Q: What are we starting from?
The target, a GT-D fold domain-containing glycosyltransferase from Peribacillus, or possibly one domain of it: MRKVFLVGRRSKEAEIVFREQGIQITGSIGLNGYDELIRVQNELLSNQEWEIALISAGIPATILAPRIAKTTQKVAIDFGHALDKILDGEEYKLSDLVKKWNDQFS
The starting minibinder, 68 residues long: QLEFELKDGEKRVVSLEKGFYEIRYLRNGEEFLRIYAPLSKDEPPKIVIYIPSLKPGESTKVIIVKLN

Here is the predicted structure of the unmutated complex.
């Protein structure tokens, strides 16, 4: 199972939920606006442990995800508002999706 | 480059050359997921595209673009 790093304003909250569902989370970092983009990018680049980055941060995510994936040659996912829906109880079951992605890119 | 629909639980095997890809998932004309993934020389050229639906009977449009 590939190791997942969470990025976004609610990433700390999501870390607890995803671990309860059996997803291997290596860490999380907040991203609350464009002014934090470079700091968060550098944190992701310096961390060699993660294999998939899940990014839910609005417009900054549209820049960060392709940049990080290209630079690290790892998978990066712009998750949009799906994270908010999971955390607010709106019935996304993410564990099955993330597990399937761990098996797909070959 | 490639565009197709997946029904709930459906899998599609696609053959992709090695490269850097953007994969978009849309429902009702709205993007809900976007994946950036490298496909390397050390992996098979085939990829299984799959996403489970949370609503039975729905389909998801998948758009795959090679970004190089």
């Amino acid at each position: 199972m590939r190791k997942v790093f969470l990025v976004g304003r609610r990433s700390k909250e999501a870390e607890i939920v995803f671990r309860e569902q059996g997803i291997q989370i290596t860490g999380s970092i907040g991203l609350n606006g464009y002014d934090e983009l470079i700091r968060v990018q550098n944190e992701l680049l310096s961390n060699q442990e993660w294999e998939i980055a899940l990014i839910s941060a609005g417009i900054p995510a549209t820049i960060l995800a392709p940049r990080i994936a290209k630079t690290t040659q790892k998978v990066a996912i712009d998750f949009g508002h799906a994270l908010d829906k999971i955390l607010d109880g709106e019935e996304y079951k993410l564990s099955d999706l993330v597990k399937k992605w761990n098996d797909q890119f070959s | 480059q490639l565009e197709f629909e997946l029904k709930d639980g459906e899998k599609r095997v696609v053959s992709l050359e090695k490269g850097f890809y953007e994969i978009r998932y849309l429902r009702n004309g709205e993007e809900f997921l976007r994946i950036y993934a490298p496909l390397s020389k050390d992996e098979p050229p085939k990829i299984v595209i799959y996403i489970p639906s949370l609503k039975p009977g729905e389909s998801t449009k998948v758009i795959i673009v090679k970004l190089n």

Where do they meet?

A: The binder's fourth strand runs alongside a target strand, with backbone hydrogen bonds from binder R34 and Y36 to target D78 and A76. Binder L33 and I35 rest against target I77 and W101, while binder F20 and Y36 cover the target helix spanning A65 to K70. A binder loop reaches target Y92, L97 and K100. All structures here are model-generated, and the effects on binding are predicted from them, not measured.

Q: What happens when the binder takes E3I, E43Q, Y50P and I51P?

A: Predicted binding is essentially unchanged, so the starting design stays. Positions 3 and 43 make no lasting target contact. P50 adds target L97 and W101 to the tyrosine's contact with K100, while P51 trades packing on L97 for a backbone hydrogen bond to K100. Binder Y25 gains contacts and L39 loses one, with no net benefit.

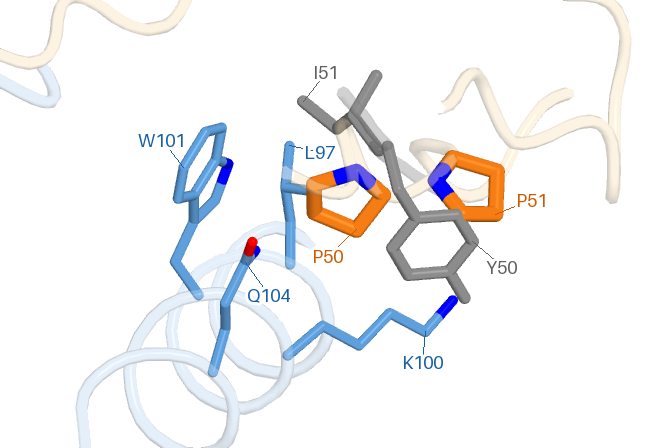
Y50P and I51P near target L97, K100 and W101, with old side chains gray, new ones orange and target residues blue. These views use one predicted model apiece and draw its polar contacts as dashes; the text counts only contacts that most of the models share.

Q: And F20N, Y36A, V48S and Y50K?

A: A large predicted loss. A36 keeps its backbone hydrogen bond but no longer reaches target A65. N20 gives up target A69 and hydrogen-bonds to Q73. Removing both rings leaves that helix less covered, a plausible cause, though the changes are not separated.

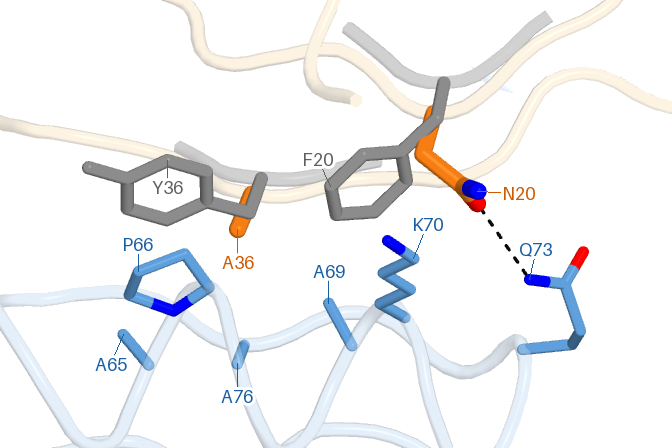
Y36A and F20N beside target A65, P66, A69, K70 and Q73.

Q: How about F32W, Y36D, L39F and Y50L?

A: These are predicted to diminish binding sharply. No reliable bound arrangement emerges, so the new contacts are unknown. One suspect is D36, which puts a short, charged side chain where a ring lay against nonpolar target A65 and P66.

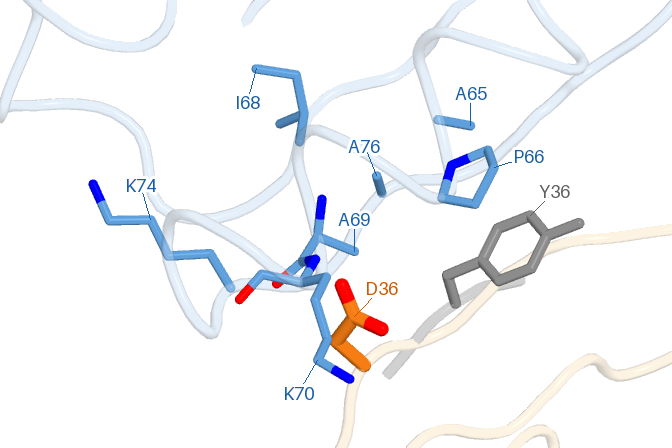
Y36D laid onto the earlier design's pose, near target A65, P66 and A76.

Q: What do A37L, P45V, V48P and I51P do?

A: They bring a predicted gain, and all four carry forward into the best design so far. L37 reaches target W101 as well as F105, and P48 settles against target Q104, which valine only grazed. Binder Y25 also hydrogen-bonds to target W101. V45 makes no steady contact, and P51 only brushes target L97. Fuller packing along this helix may explain the gain, but no single change can be credited.

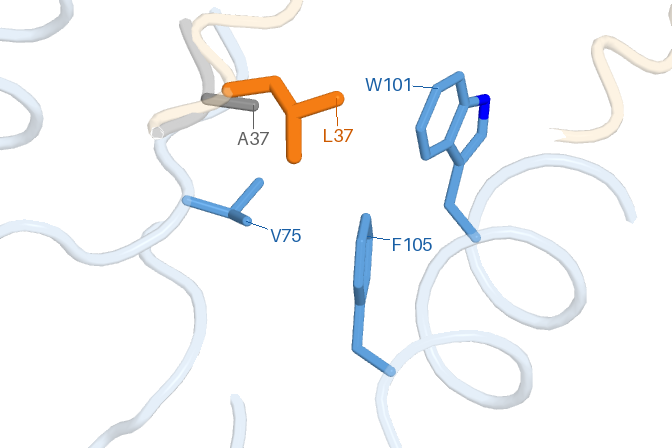
A37L beside target V75, W101 and F105.

Q: What if that design takes F20N, E22A, Y50P and I63T?

A: The prediction hardly moves, so none is kept. N20 swaps packing on target A69 and K70 for a hydrogen bond to Q73, and P50 again spreads over target L97, K100 and W101. Positions 22 and 63 have no steady contact. The ring at 20 seems dispensable here, which turns suspicion for the earlier loss toward Y36A and its other companions.

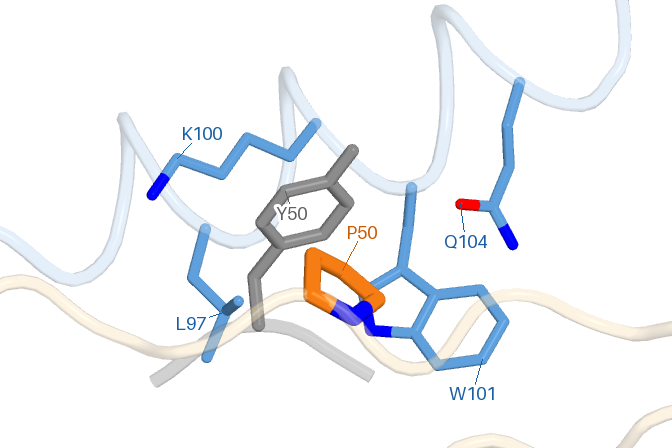
Y50P near target L97, K100, W101 and Q104.

Q: What about R27K, I35R, Y36K and I49V?

A: The predicted loss is severe, and the complex cannot be placed with confidence. Binder I35 lay against target I77 and W101, and Y36 against A65 and P66. Positive charges probably suit these nonpolar surfaces poorly, since burying a charge strips away the water that stabilizes it.

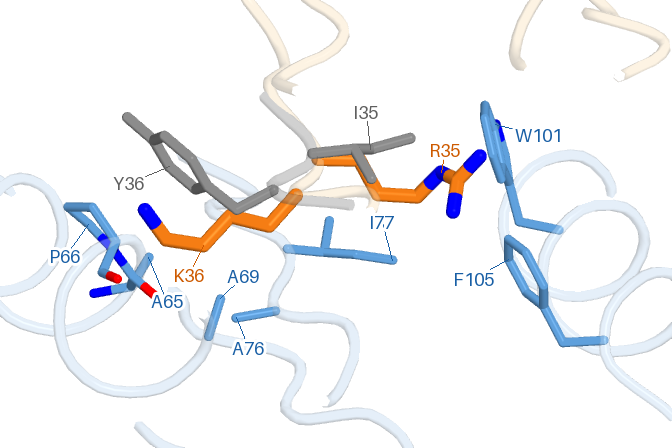
I35R and Y36K laid onto the earlier design's pose, near target A65, P66, I77 and W101.

Q: And L33I with E43R?

A: Predicted binding holds level, and the best design so far stands. I33 keeps target F79 but exchanges I77 and L97 for W101, while R43 has no stable target contact. This hydrophobic patch appears to accept either side-chain shape.

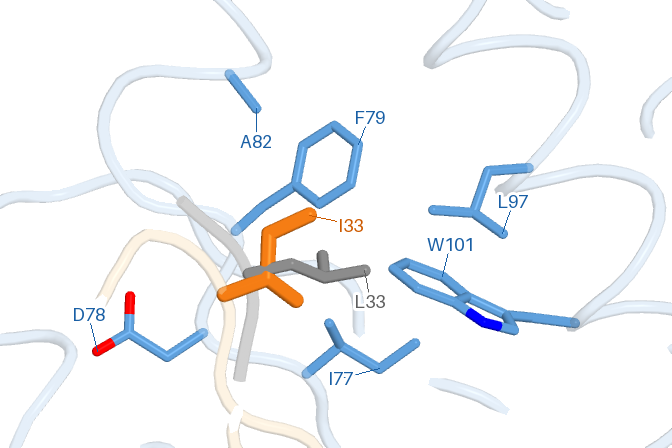
L33I among target I77, F79, L97 and W101.

Q: How does I35V with I49F fare?

A: There is no clear predicted gain or loss, so neither is adopted. V35 still touches target I77 and W101, and F49 touches W101 as isoleucine did. Staying hydrophobic may matter more at these positions than exact size.

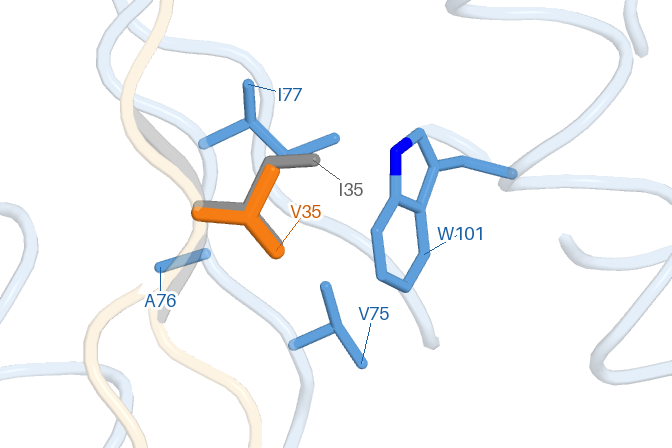
I35V beside target I77 and W101.

Q: What follows from R34D and P48I?

A: A steep predicted loss. The binder shifts: D34 forms a salt bridge with target R2, and the backbone pairing with target D78 passes from binder position 34 to I48, on another strand. Binder L37 and I47 both lose target W101. The new salt bridge apparently cannot make up for the disrupted arrangement.

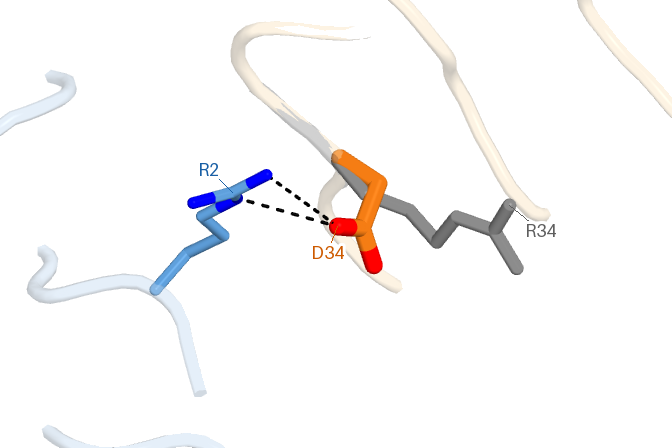
R34D near target R2, with the old binder laid onto the new pose.

Q: And P38W with P48A?

A: Together they are predicted to diminish binding greatly. Binder P38 sat against target Q73, K74 and V75, whereas tryptophan touches K70 and Q73 and loses the other two. A48 replaces packing on target Q104 with a backbone hydrogen bond, and binder L37 loses target W101. Either compact proline may supply a fit that its replacement lacks.

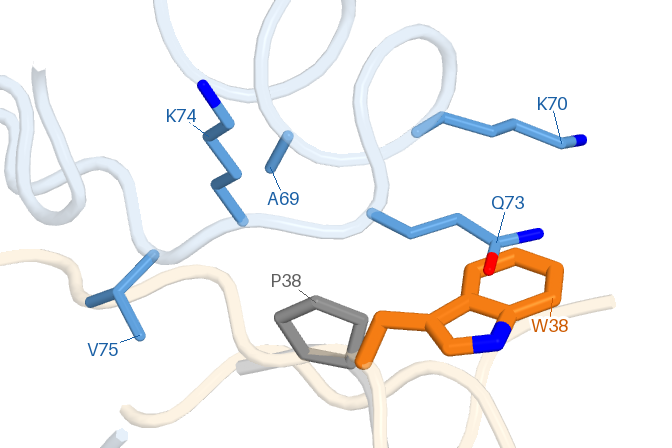
P38W near target K70, Q73, K74 and V75.

Q: What of I35E, P48E, P52L and S53P?

A: This variant shows a large predicted loss, with no dependable pose to inspect. E35 puts a charge where isoleucine met target I77 and W101. That fits the results with arginine and valine, although the other changes, including those in the loop beside target K93 and L97, could also contribute.

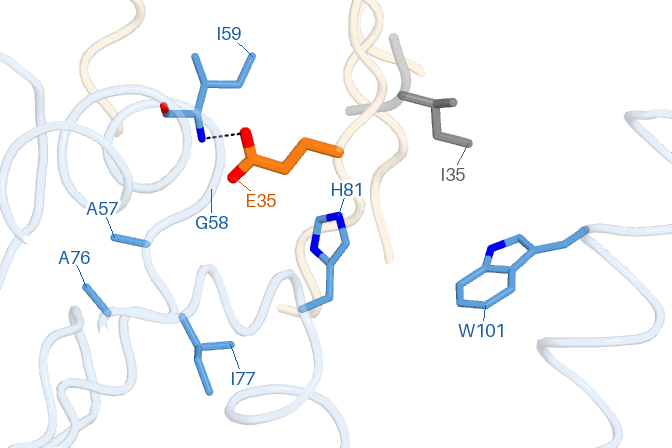
I35E with target I77, H81 and W101.

Q: What comes of F20N, Y36F, L37F and L67I?

A: Predicted binding falls a long way. F36 keeps the tyrosine's packing and backbone hydrogen bond, N20 bonds to target Q73 as in an earlier neutral variant, and I67 makes no steady contact. F37 retains target F105 but loses W101, as does binder Y25. The rigid ring at 37 may fit less well than leucine, but the contacts do not fully explain so large a drop.

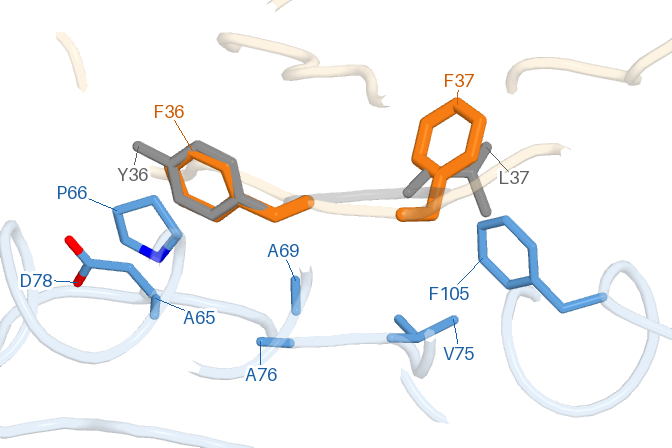
Y36F and L37F near target A65, P66, A76 and F105.

Q: And Y36E with L37F?

A: Here the predicted loss is heavy, and the binder's placement is uncertain. Glutamate is probably a poor partner for target A65 and P66. However, F37 also appeared in the previous variant, so the charge cannot take all the blame.

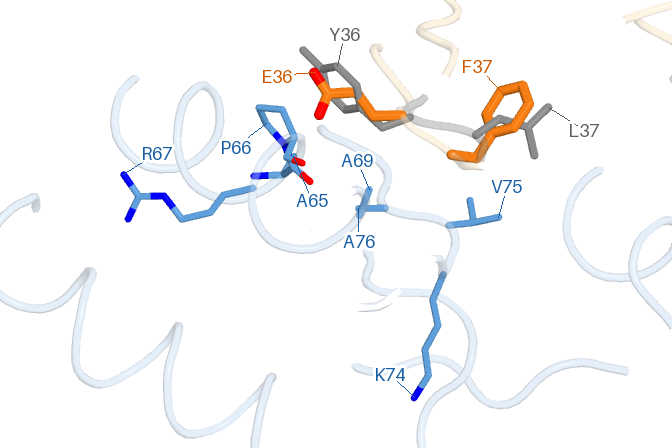
Y36E and L37F laid onto the earlier design's pose, near target A65, P66 and V75.

Q: How do F20V, R27H, P38T and I47P turn out?

A: They are predicted to diminish binding markedly, leaving no trustworthy pose. The changes remove the arginine that paired with target E91 and the proline that rested on Q73 to V75. P47 also replaces a side chain touching target W101 and, lacking a backbone NH, could disturb its own strand. Any of these might matter.

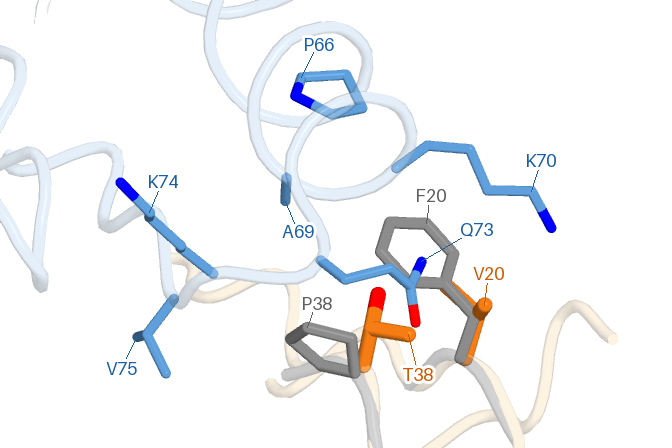
P38T and F20V laid onto the earlier design's pose, near target A69, K70 and Q73 to V75.

Q: What about I23V and S53F?

A: This pair is predicted to boost binding, and both join the best design so far. Binder S53 touched target K93, but F53 nestles among target F79, A82, I86, Y92 and L97, a largely nonpolar pocket well suited to an aromatic ring. Binder Y50 gains a hydrogen bond to target D103, while V23 and Y25 lose their contacts with W101. Filling the pocket is the likeliest explanation, though F53 is not tested alone.

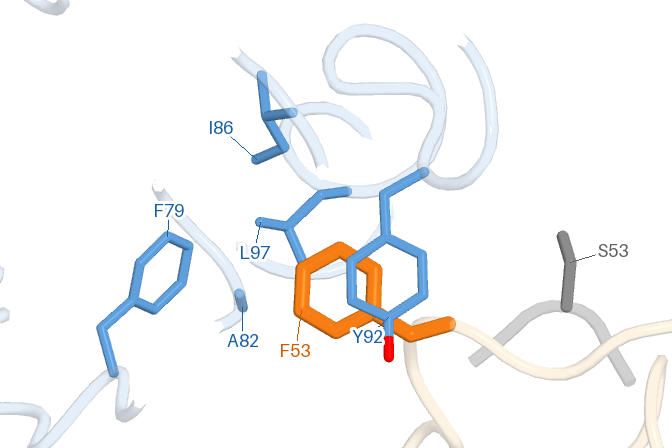
S53F among target F79, A82, I86, Y92 and L97, with the old binder laid onto the new pose.

Q: From there, what do K11S, F20L, L37G and F53D do?

A: They produce a large predicted loss. The binder shifts, and D53 makes none of the pocket contacts that phenylalanine did. G37, with no side chain, only skims target V75 and F105, while L20 preserves contact with A69 and K70. Losing hydrophobic packing at both 37 and 53 is the probable cause.

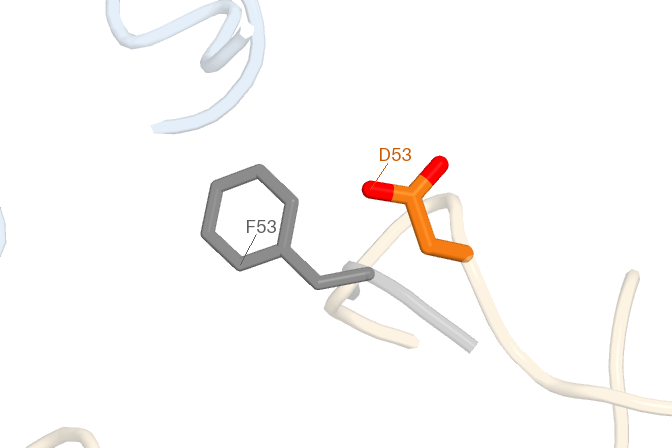
F53D, with the old binder laid onto the new pose and no target residue close enough to draw.

Q: And R27K with K55R?

A: Predicted binding stays about even, and neither is retained. R55 preserves the salt bridge to target E91. K27 loses the arginine's hydrogen bond to target Y92, but also its close approach to positively charged K85, so the effects may cancel.

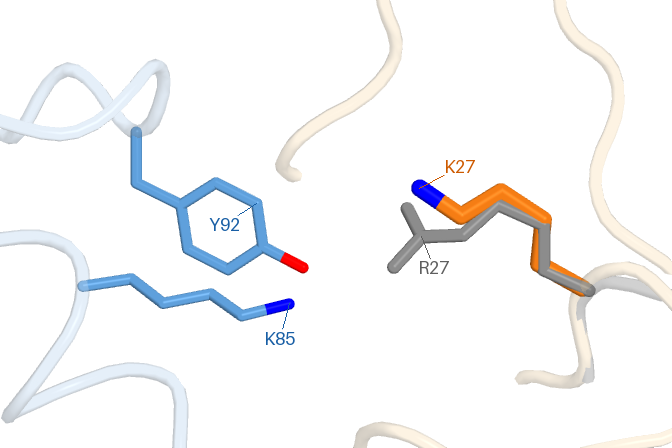
R27K near target K85 and Y92.

Q: What happens with F20I, Y25R, I47L and P48K?

A: The result is a pronounced predicted loss. I20 keeps target K70 but loses A69. L47 moves against target Q104, while K48 trades packing on D103 and Q104 for a backbone hydrogen bond. Binder Y50 loses its hydrogen bonds to both, and binder I35 leaves target F105. A looser fit along this helix may be responsible.

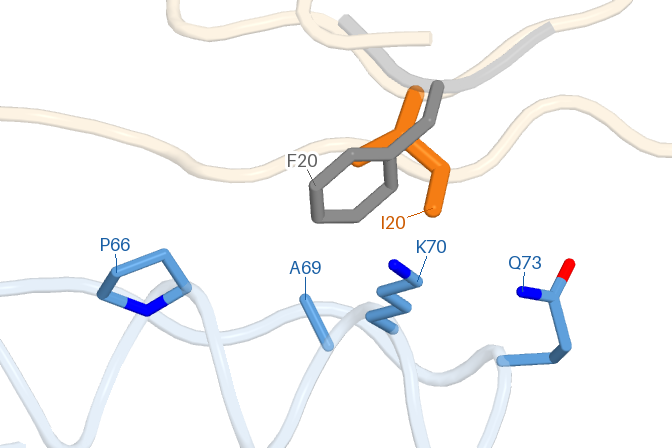
F20I near target P66, A69, K70 and Q73.

Q: Which design is best overall?

A: The one combining I23V, A37L, P45V, V48P, I51P and S53F. It shows a large predicted gain over the start, with a confidently modelled interface.
Its sequence: QLEFELKDGEKRVVSLEKGFYEVRYLRNGEEFLRIYLPLSKDEPVKIPIYPPFLKPGESTKVIIVKLN

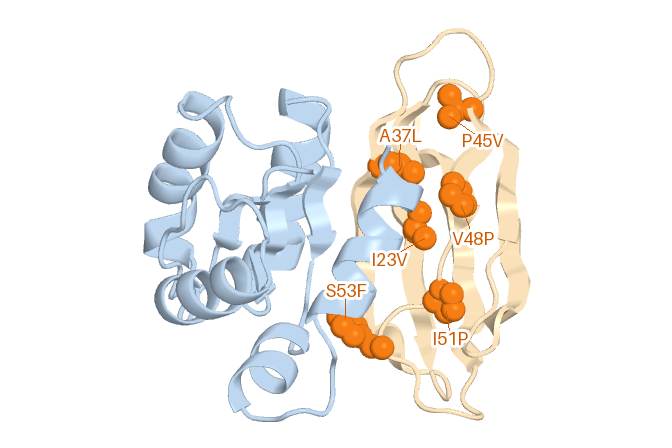
The whole final complex, with the target pale blue, the binder pale orange and side chains that differ from the start as orange spheres.

Q: So what does this target want from a binder?

A: The predictions favor a strand whose backbone pairs with target A76 and D78, flanked by hydrophobic side chains. On the binder, that means leucine or isoleucine at 33 against target F79, isoleucine or valine at 35 against I77, tyrosine at 36 over A65 and P66, and leucine at 37 against F105. They also favor compact prolines at binder 38 and 48, phenylalanine at 53 in the pocket around target F79, I86 and Y92, and a positive charge at binder 55 facing target E91. Binder positions 20 and 50 seem more flexible.

The predictions disfavor charges at binder 35, 36 and 53, aspartate at 34, glycine or phenylalanine at 37, and replacing either of those prolines. Because the changes always come in groups, these preferences are inferences from patterns across variants.